# Nanobody mutations at the interface with a Sphingobacterium dockerin domain-containing protein

The target was a dockerin domain-containing protein from Sphingobacterium, possibly a single domain of it: MATQWYSFTGGNPADSNNYTAVGGTAPTCSSPTQQLCAIFTDNDVNGDADLNLIALEMVQALQSQANTTNVILKRR

The starting nanobody, numbered sequentially along the chain, was: QVQLVESGGGSAQPGGSLRLSCAVSGSLSDLAAVGWFRQAPGKQRELVARIYAIGDPTNYADSVKGRFTISRDNGWNTVYLQSNSLKPEDSAVYYCNVYTRSRETWRPSNYWGQGTQVTVSS

Here is the predicted structure of the unmutated complex.
Amino acid sequence: MATQWYSFTGGNPADSNNYTAVGGTAPTCSSPTQQLCAIFTDNDVNGDADLNLIALEMVQALQSQANTTNVILKRR
Amino acid sequence: QVQLVESGGGSAQPGGSLRLSCAVSGSLSDLAAVGWFRQAPGKQRELVARIYAIGDPTNYADSVKGRFTISRDNGWNTVYLQSNSLKPEDSAVYYCNVYTRSRETWRPSNYWGQGTQVTVSS
């Protein structure tokens, strides 16, 4: 399985250890859209979230304070 | 709209080397990564190595670190996998992959070649 949702568990969003795989269905993320909740990206070579494929989208979602196709935000 | 053709597969003895090549043609708008995957009979396709378009970092599966090297030309028109110190466990069909991510919709697209067989005798 190459692509799935990962929930962000807090801490440094650039650290793949701070993400937990949750499968093919997006997790529930509370409004309003203020901070990182979940991302939809490939597994890297270690089975962790591949942050290098999605970093630009994450920046746009966080700057805009709005969900994008593969990045879901949540309340603070 | 992206076409990939692998070459360089074949048979090798344990400890031998093969250099895989992937010719990339078509539009490479919104390129995010290129890579090599492999699939052995009865197993799922696995990521072997990847180069990312931003900054050119590379990642390798633990099973190939130190033995395989992924590289590309300046234009991203050819992607290589130098496969040294081959083991029977490396036998698989190797697939070149191009991964794009639309800057407008962020929708990812994966492009695959037809694959090239690598067989390392036991």

However reasonable they may look, all structures and binding effects here were computed, and none was measured.

## CDR2 and the target's Asp50 to Leu56 stretch

The first design put p.Tyr52Thr into the starting nanobody, and predicted binding was much weaker. The binder's Tyr52, in CDR2, had hydrogen-bonded to target Asp50 and packed against Asp50, Asn52 and Leu53. With threonine, no reliable binding pose emerged. Threonine also has a hydroxyl, but its short side chain probably could not match the reach or surface of the ring. The starting nanobody remained the template for further mutations.

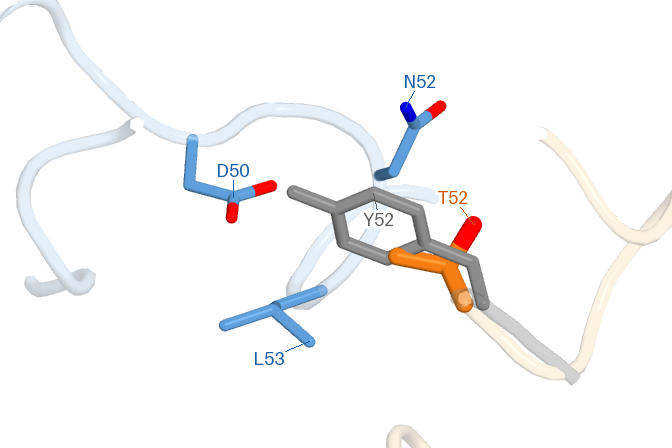
The p.Tyr52Thr variant overlaid on the earlier pose beside target Asp50, Asn52 and Leu53, with the old side chain gray, the new one orange and target residues blue. Dashes in these pictures mark polar contacts in a single prediction; the text follows the consensus of the predictions, so the two can differ.

With p.Ile54Leu, also in CDR2, predicted affinity rose. Both side chains packed against Leu56 in a target helix, while the binder's Trp106 lost its packing on target Thr68. Leucine branches farther from the backbone than isoleucine and may have fitted this hydrophobic spot better, though the contacts alone did not show why. This design became the template.

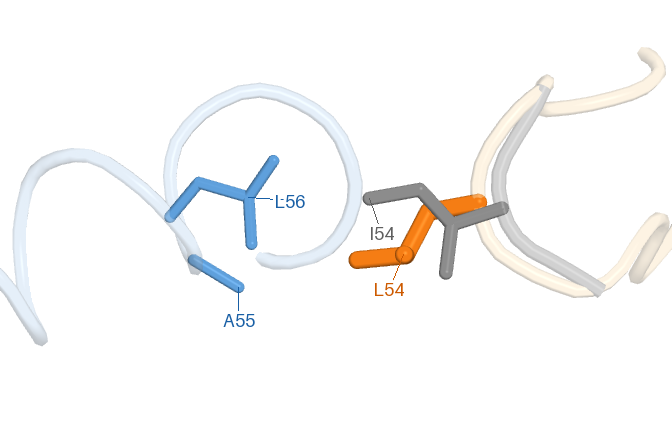
The p.Ile54Leu mutation with target Ala55 and Leu56.

## CDR3 and the target's Thr69 loop

The mutation p.Thr105Ile made predicted binding much weaker. Thr105 in the binder's CDR3 had formed a backbone hydrogen bond to target Thr69, whereas isoleucine only grazed that residue. Isoleucine has the same backbone groups, so the effect was presumably indirect: a bulkier, nonpolar side chain may have shifted the loop out of bonding position. The template kept threonine.

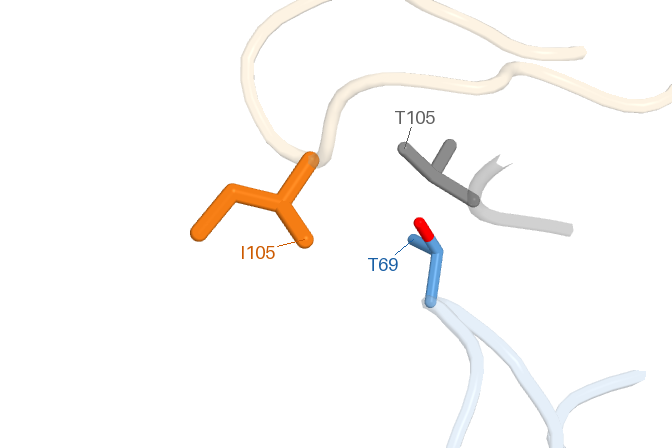
The p.Thr105Ile mutation near target Thr69, with the old binder overlaid on the new pose.

## Along the CDR2 loop

After p.Asp56Gly, predicted affinity was essentially unchanged. Neither aspartate nor glycine at this binder position made a lasting contact with the target, which probably explained the tolerance. The binder's Arg101 gained packing on target Ile54 without any evident benefit, and the mutation was not carried forward.

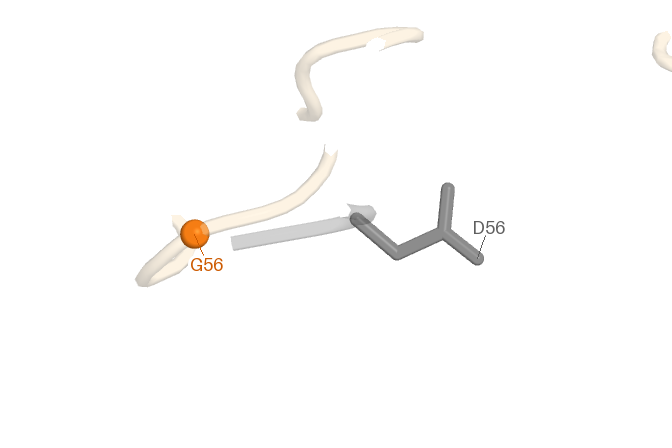
The p.Asp56Gly mutation, with the old binder overlaid on the new pose and no target residue near enough to draw.

Next came p.Tyr52Asn, for which predicted affinity fell sharply. The tyrosine's hydrogen bond to target Asp50 and its packing on Asp50, Asn52 and Leu53 gave way to a complex that could not be modelled with confidence. Asparagine can donate hydrogen bonds, but it likely lacked the length and broad face needed here. The template stayed as it was.

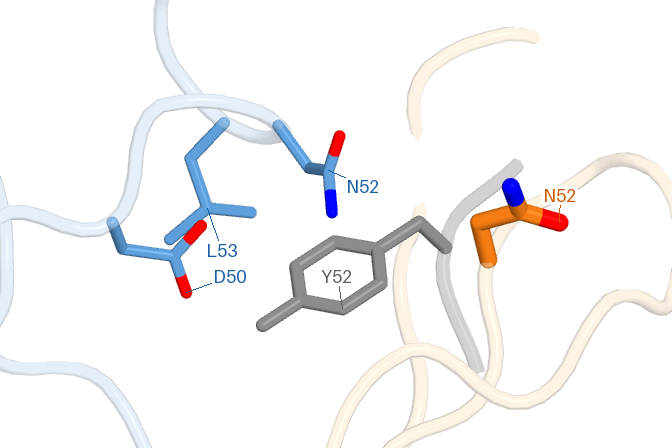
The p.Tyr52Asn variant overlaid on the earlier pose, with target Asp50, Asn52 and Leu53.

For p.Pro57Ile, predicted binding was stronger. Proline and isoleucine at this CDR2 position both made only glancing contact with target Asn52, so the contacts did not account for the gain. Removing proline's ring frees the backbone, which might have let the loop settle more comfortably. The new template carried both Leu54 and Ile57.

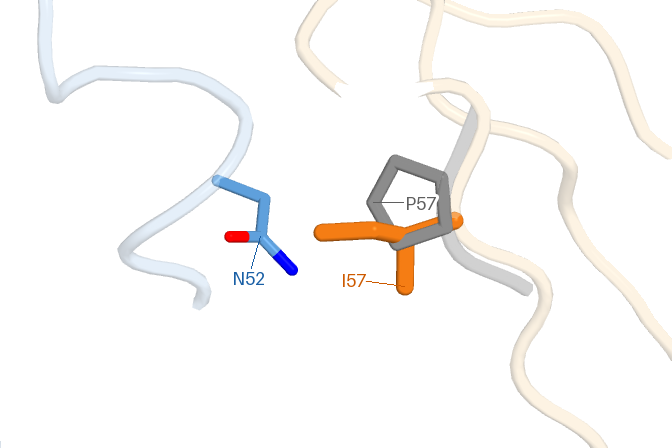
The p.Pro57Ile mutation next to target Asn52.

The reversion p.Leu54Ile decreased predicted affinity. Isoleucine still packed on target Leu56, but the binder's Trp106 lost a hydrogen bond to target Gln60 that was present in the template. Leucine had now come out ahead with either proline or isoleucine at binder position 57, suggesting a real preference for its shape in the predictions. Leu54 was retained.

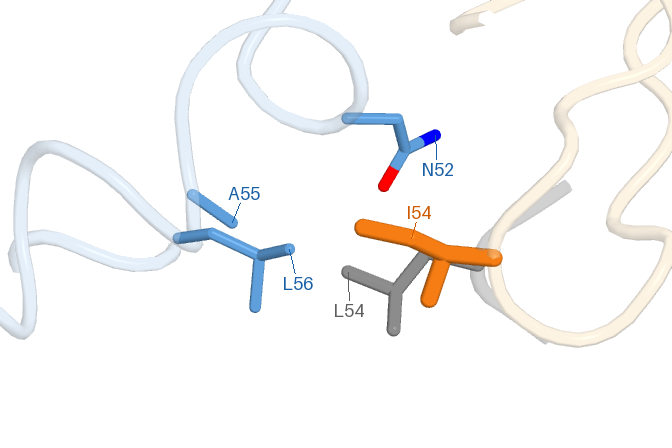
The p.Leu54Ile mutation with target Asn52, Ala55 and Leu56.

Predicted binding was far weaker with p.Tyr52Gly. Glycine left no side chain to bond with target Asp50 or to cover Asn52 and Leu53, and the nanobody had no dependable pose. The added backbone flexibility may also have unsettled CDR2. The design was dropped.

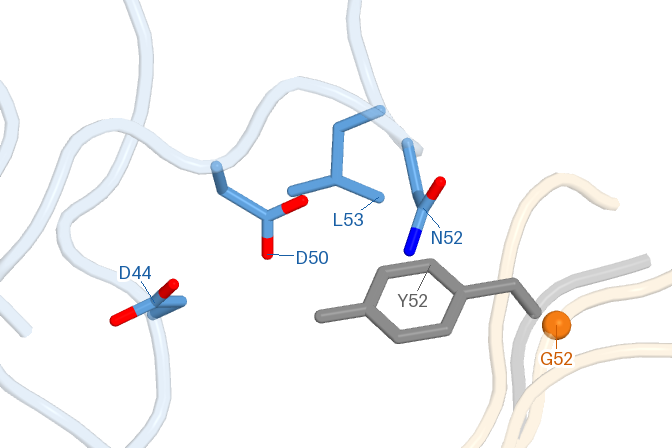
The p.Tyr52Gly variant overlaid on the earlier pose, with target Asp44, Asp50, Asn52 and Leu53.

## CDR3 and the target helix around Glu57

The design with p.Trp106Lys had weaker predicted binding. In the template, this CDR3 tryptophan lay against target Leu56, Glu57, Gln60 and Thr68, hydrogen-bonded to Gln60, and made a backbone hydrogen bond to Asn70. Lysine preserved only the backbone bond and formed no salt bridge with Glu57, despite its positive charge. Elsewhere, binder Pro108 gained packing on target Phe40, and binder Phe37 lost packing on target Met1. A thin, flexible chain was apparently a poor substitute for the flat indole, so Trp106 stayed.

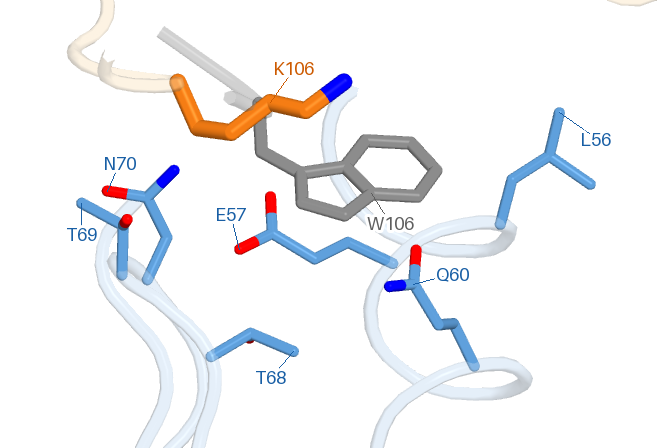
The p.Trp106Lys mutation among target Leu56, Glu57, Gln60, Thr68, Thr69 and Asn70.

## CDR2 and the target's Asp42 and Asp50

Predicted affinity fell with p.Arg50Asn. The binder's Arg50, at the start of CDR2, had formed salt bridges with both Asp42 and Asp50 of the target. Asparagine, shorter and neutral, merely brushed target Val45, and the bond from binder Trp106 to target Gln60 also disappeared. Leaving two carboxylates without their positive partner was the likely cost. The template kept arginine.

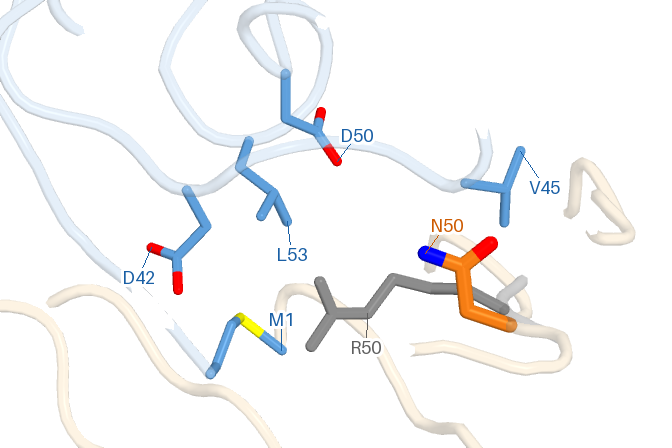
The p.Arg50Asn mutation with target Met1, Asp42, Val45, Asp50 and Leu53.

The mutation p.Tyr52Phe brought a large decrease in predicted affinity. Phenylalanine still packed on target Asp50, Asn52 and Leu53, but it could not hydrogen-bond to Asp50, and binder Trp106 again lost its bond to target Gln60. Because the two side chains differ only by a hydroxyl, this design isolated that group. The ring appeared sufficient to hold a pose, while much of the predicted affinity depended on the hydroxyl. Tyrosine was kept.

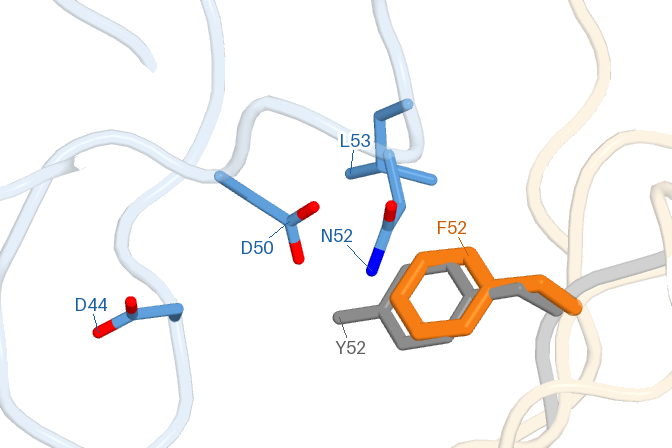
The p.Tyr52Phe mutation with target Asp44, Asp50, Asn52 and Leu53.

When p.Tyr52Asn was tried on the template that now included Ile57, predicted binding was again much weaker. No trustworthy pose replaced the one in which tyrosine had bonded to target Asp50 and rested on Asn52 and Leu53. The change at binder position 57 evidently could not compensate, and the template was unchanged.

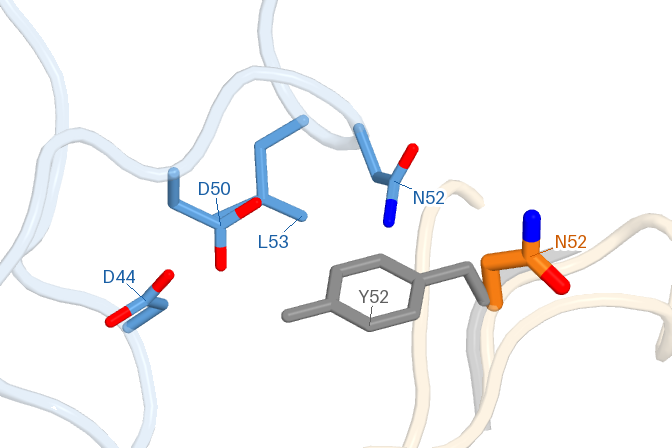
The p.Tyr52Asn variant overlaid on the earlier pose, with target Asp44, Asp50, Asn52 and Leu53.

With p.Arg50His, predicted affinity fell steeply. The salt bridges to target Asp42 and Asp50 were reduced to a faint contact with Asp50, and binder Trp106 lost its hydrogen bond to target Gln60. Histidine is shorter than arginine and mostly uncharged at neutral pH, so it probably could not bridge the two acids. The contacts did not explain why it fared worse than asparagine. Arg50 remained.

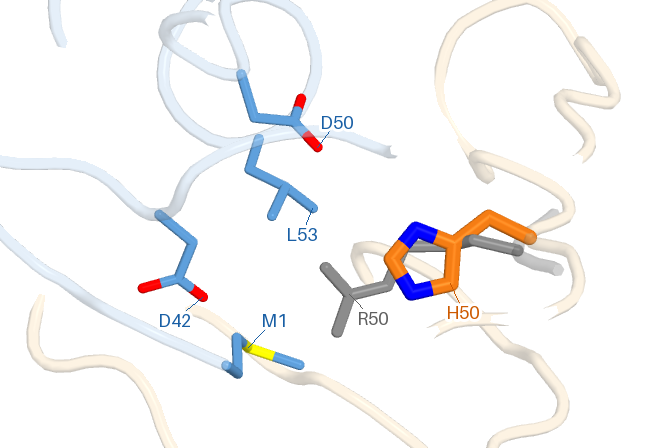
The p.Arg50His mutation with target Met1, Asp42, Asp50 and Leu53.

The p.Tyr52Met design showed far weaker predicted binding, and its placement on the target was uncertain. Methionine is long and hydrophobic, but it offered neither a hydroxyl for target Asp50 nor a rigid ring to lay against Asn52 and Leu53. It was not carried forward.

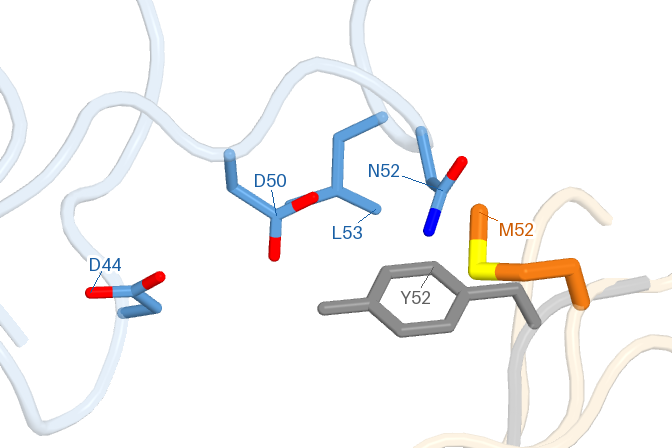
The p.Tyr52Met mutation with target Asp44, Asp50, Asn52 and Leu53.

Introducing p.Arg50Gly decreased predicted affinity greatly. With the side chain that had paired with target Asp42 and Asp50 gone, no convincing pose was found. All three replacements had removed a long, positively charged group, which pointed to charge and reach as the needs of this position. The template again kept arginine.

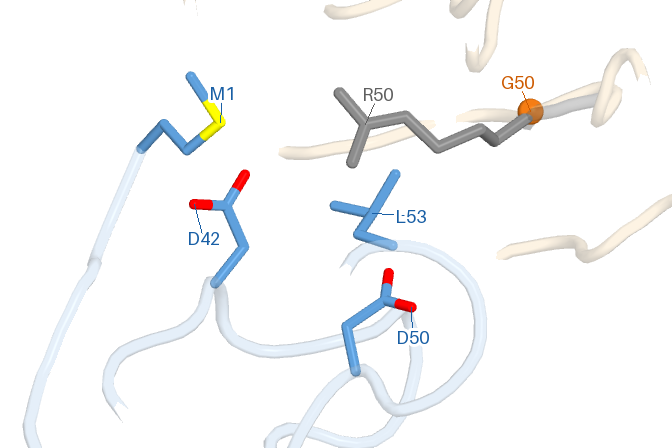
The p.Arg50Gly variant overlaid on the earlier pose, with target Met1, Asp42, Asp50 and Leu53.

For p.Tyr52Leu, predicted binding was much weaker. Leucine might have suited target Leu53, but it could not supply the tyrosine's hydrogen bond to Asp50, and the modelled pose was unreliable. Of the replacements tried here, only aromatic phenylalanine had preserved a pose, so hydrophobic bulk alone seemed insufficient. Tyr52 stayed in the template.

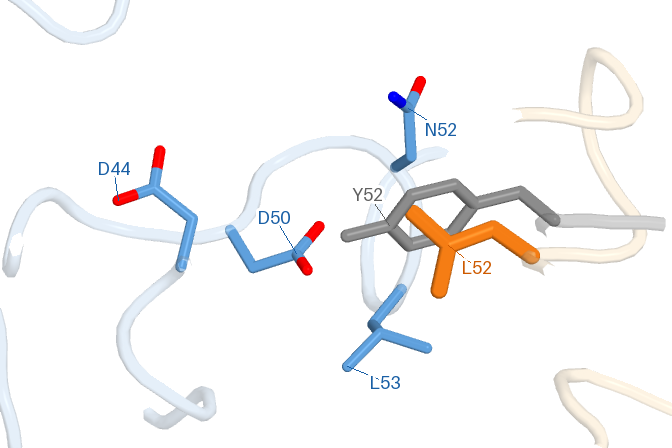
The p.Tyr52Leu mutation with target Asp44, Asp50, Asn52 and Leu53.

## The base of CDR3 and the target's strands

With p.Tyr99Arg, predicted affinity increased. The binder's Tyr99 had only packed on target Leu53. Arginine kept that packing and added a hydrogen bond to Thr3 and a salt bridge with Asp42, both on target strands. Its hydrocarbon stem could plausibly stand in for the ring while its charged tip reached polar partners that tyrosine had left unused. This design became the template.

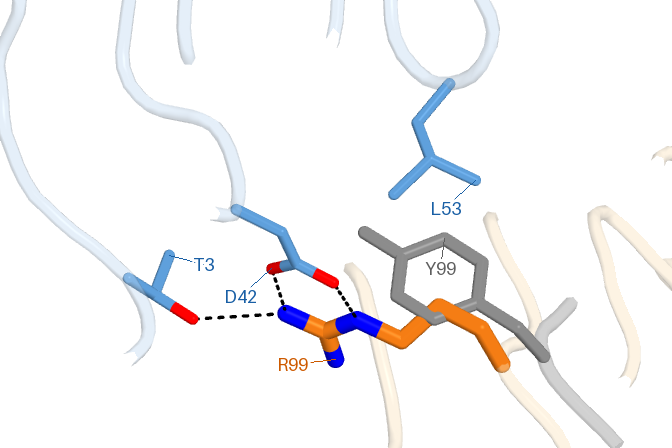
The p.Tyr99Arg mutation with target Thr3, Asp42 and Leu53.

## The whole interface

The best design combined p.Ile54Leu, p.Pro57Ile and p.Tyr99Arg. Its predicted binding was much stronger than that of the starting nanobody, and its interface was modelled with confidence.

Its sequence was: QVQLVESGGGSAQPGGSLRLSCAVSGSLSDLAAVGWFRQAPGKQRELVARIYALGDITNYADSVKGRFTISRDNGWNTVYLQSNSLKPEDSAVYYCNVRTRSRETWRPSNYWGQGTQVTVSS

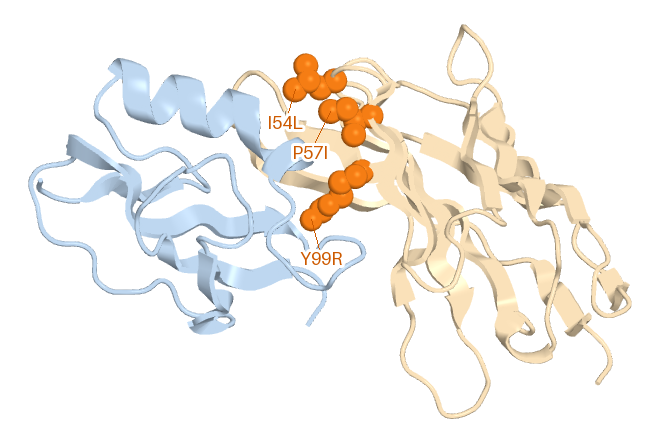
The whole final complex, with the target pale blue, the binder pale orange and side chains that differ from the start shown as orange spheres.

Against this target, the predictions favored long, positively charged side chains facing the acidic residues. Binder Arg50 paired with target Asp42 and Asp50, and binder Arg99 gave Asp42 a second partner. Binder Arg101, which was never mutated, formed a salt bridge with target Glu57 and a hydrogen bond to the backbone of Leu53.

They also favored two aromatic residues able to donate hydrogen bonds: tyrosine at binder position 52, bonded to target Asp50, and tryptophan at binder position 106, spread over target Leu56, Glu57 and Gln60. Around these, the preferred binder residues were Leu54 against target Leu56, Ile57, which packed on target Asn52 in the final model, and Thr105, with its backbone bond to target Thr69. Binder Leu47 and Asn59 both packed on target Val45 but went untested.

The changes to avoid, according to the predictions, were replacing the binder's Tyr52, even with phenylalanine, putting a shorter, neutral residue at position 50, isoleucine at 105, and lysine at 106. Added positive charge helped where it reached a target carboxylate and kept the existing packing, as Arg99 did and Lys106 did not.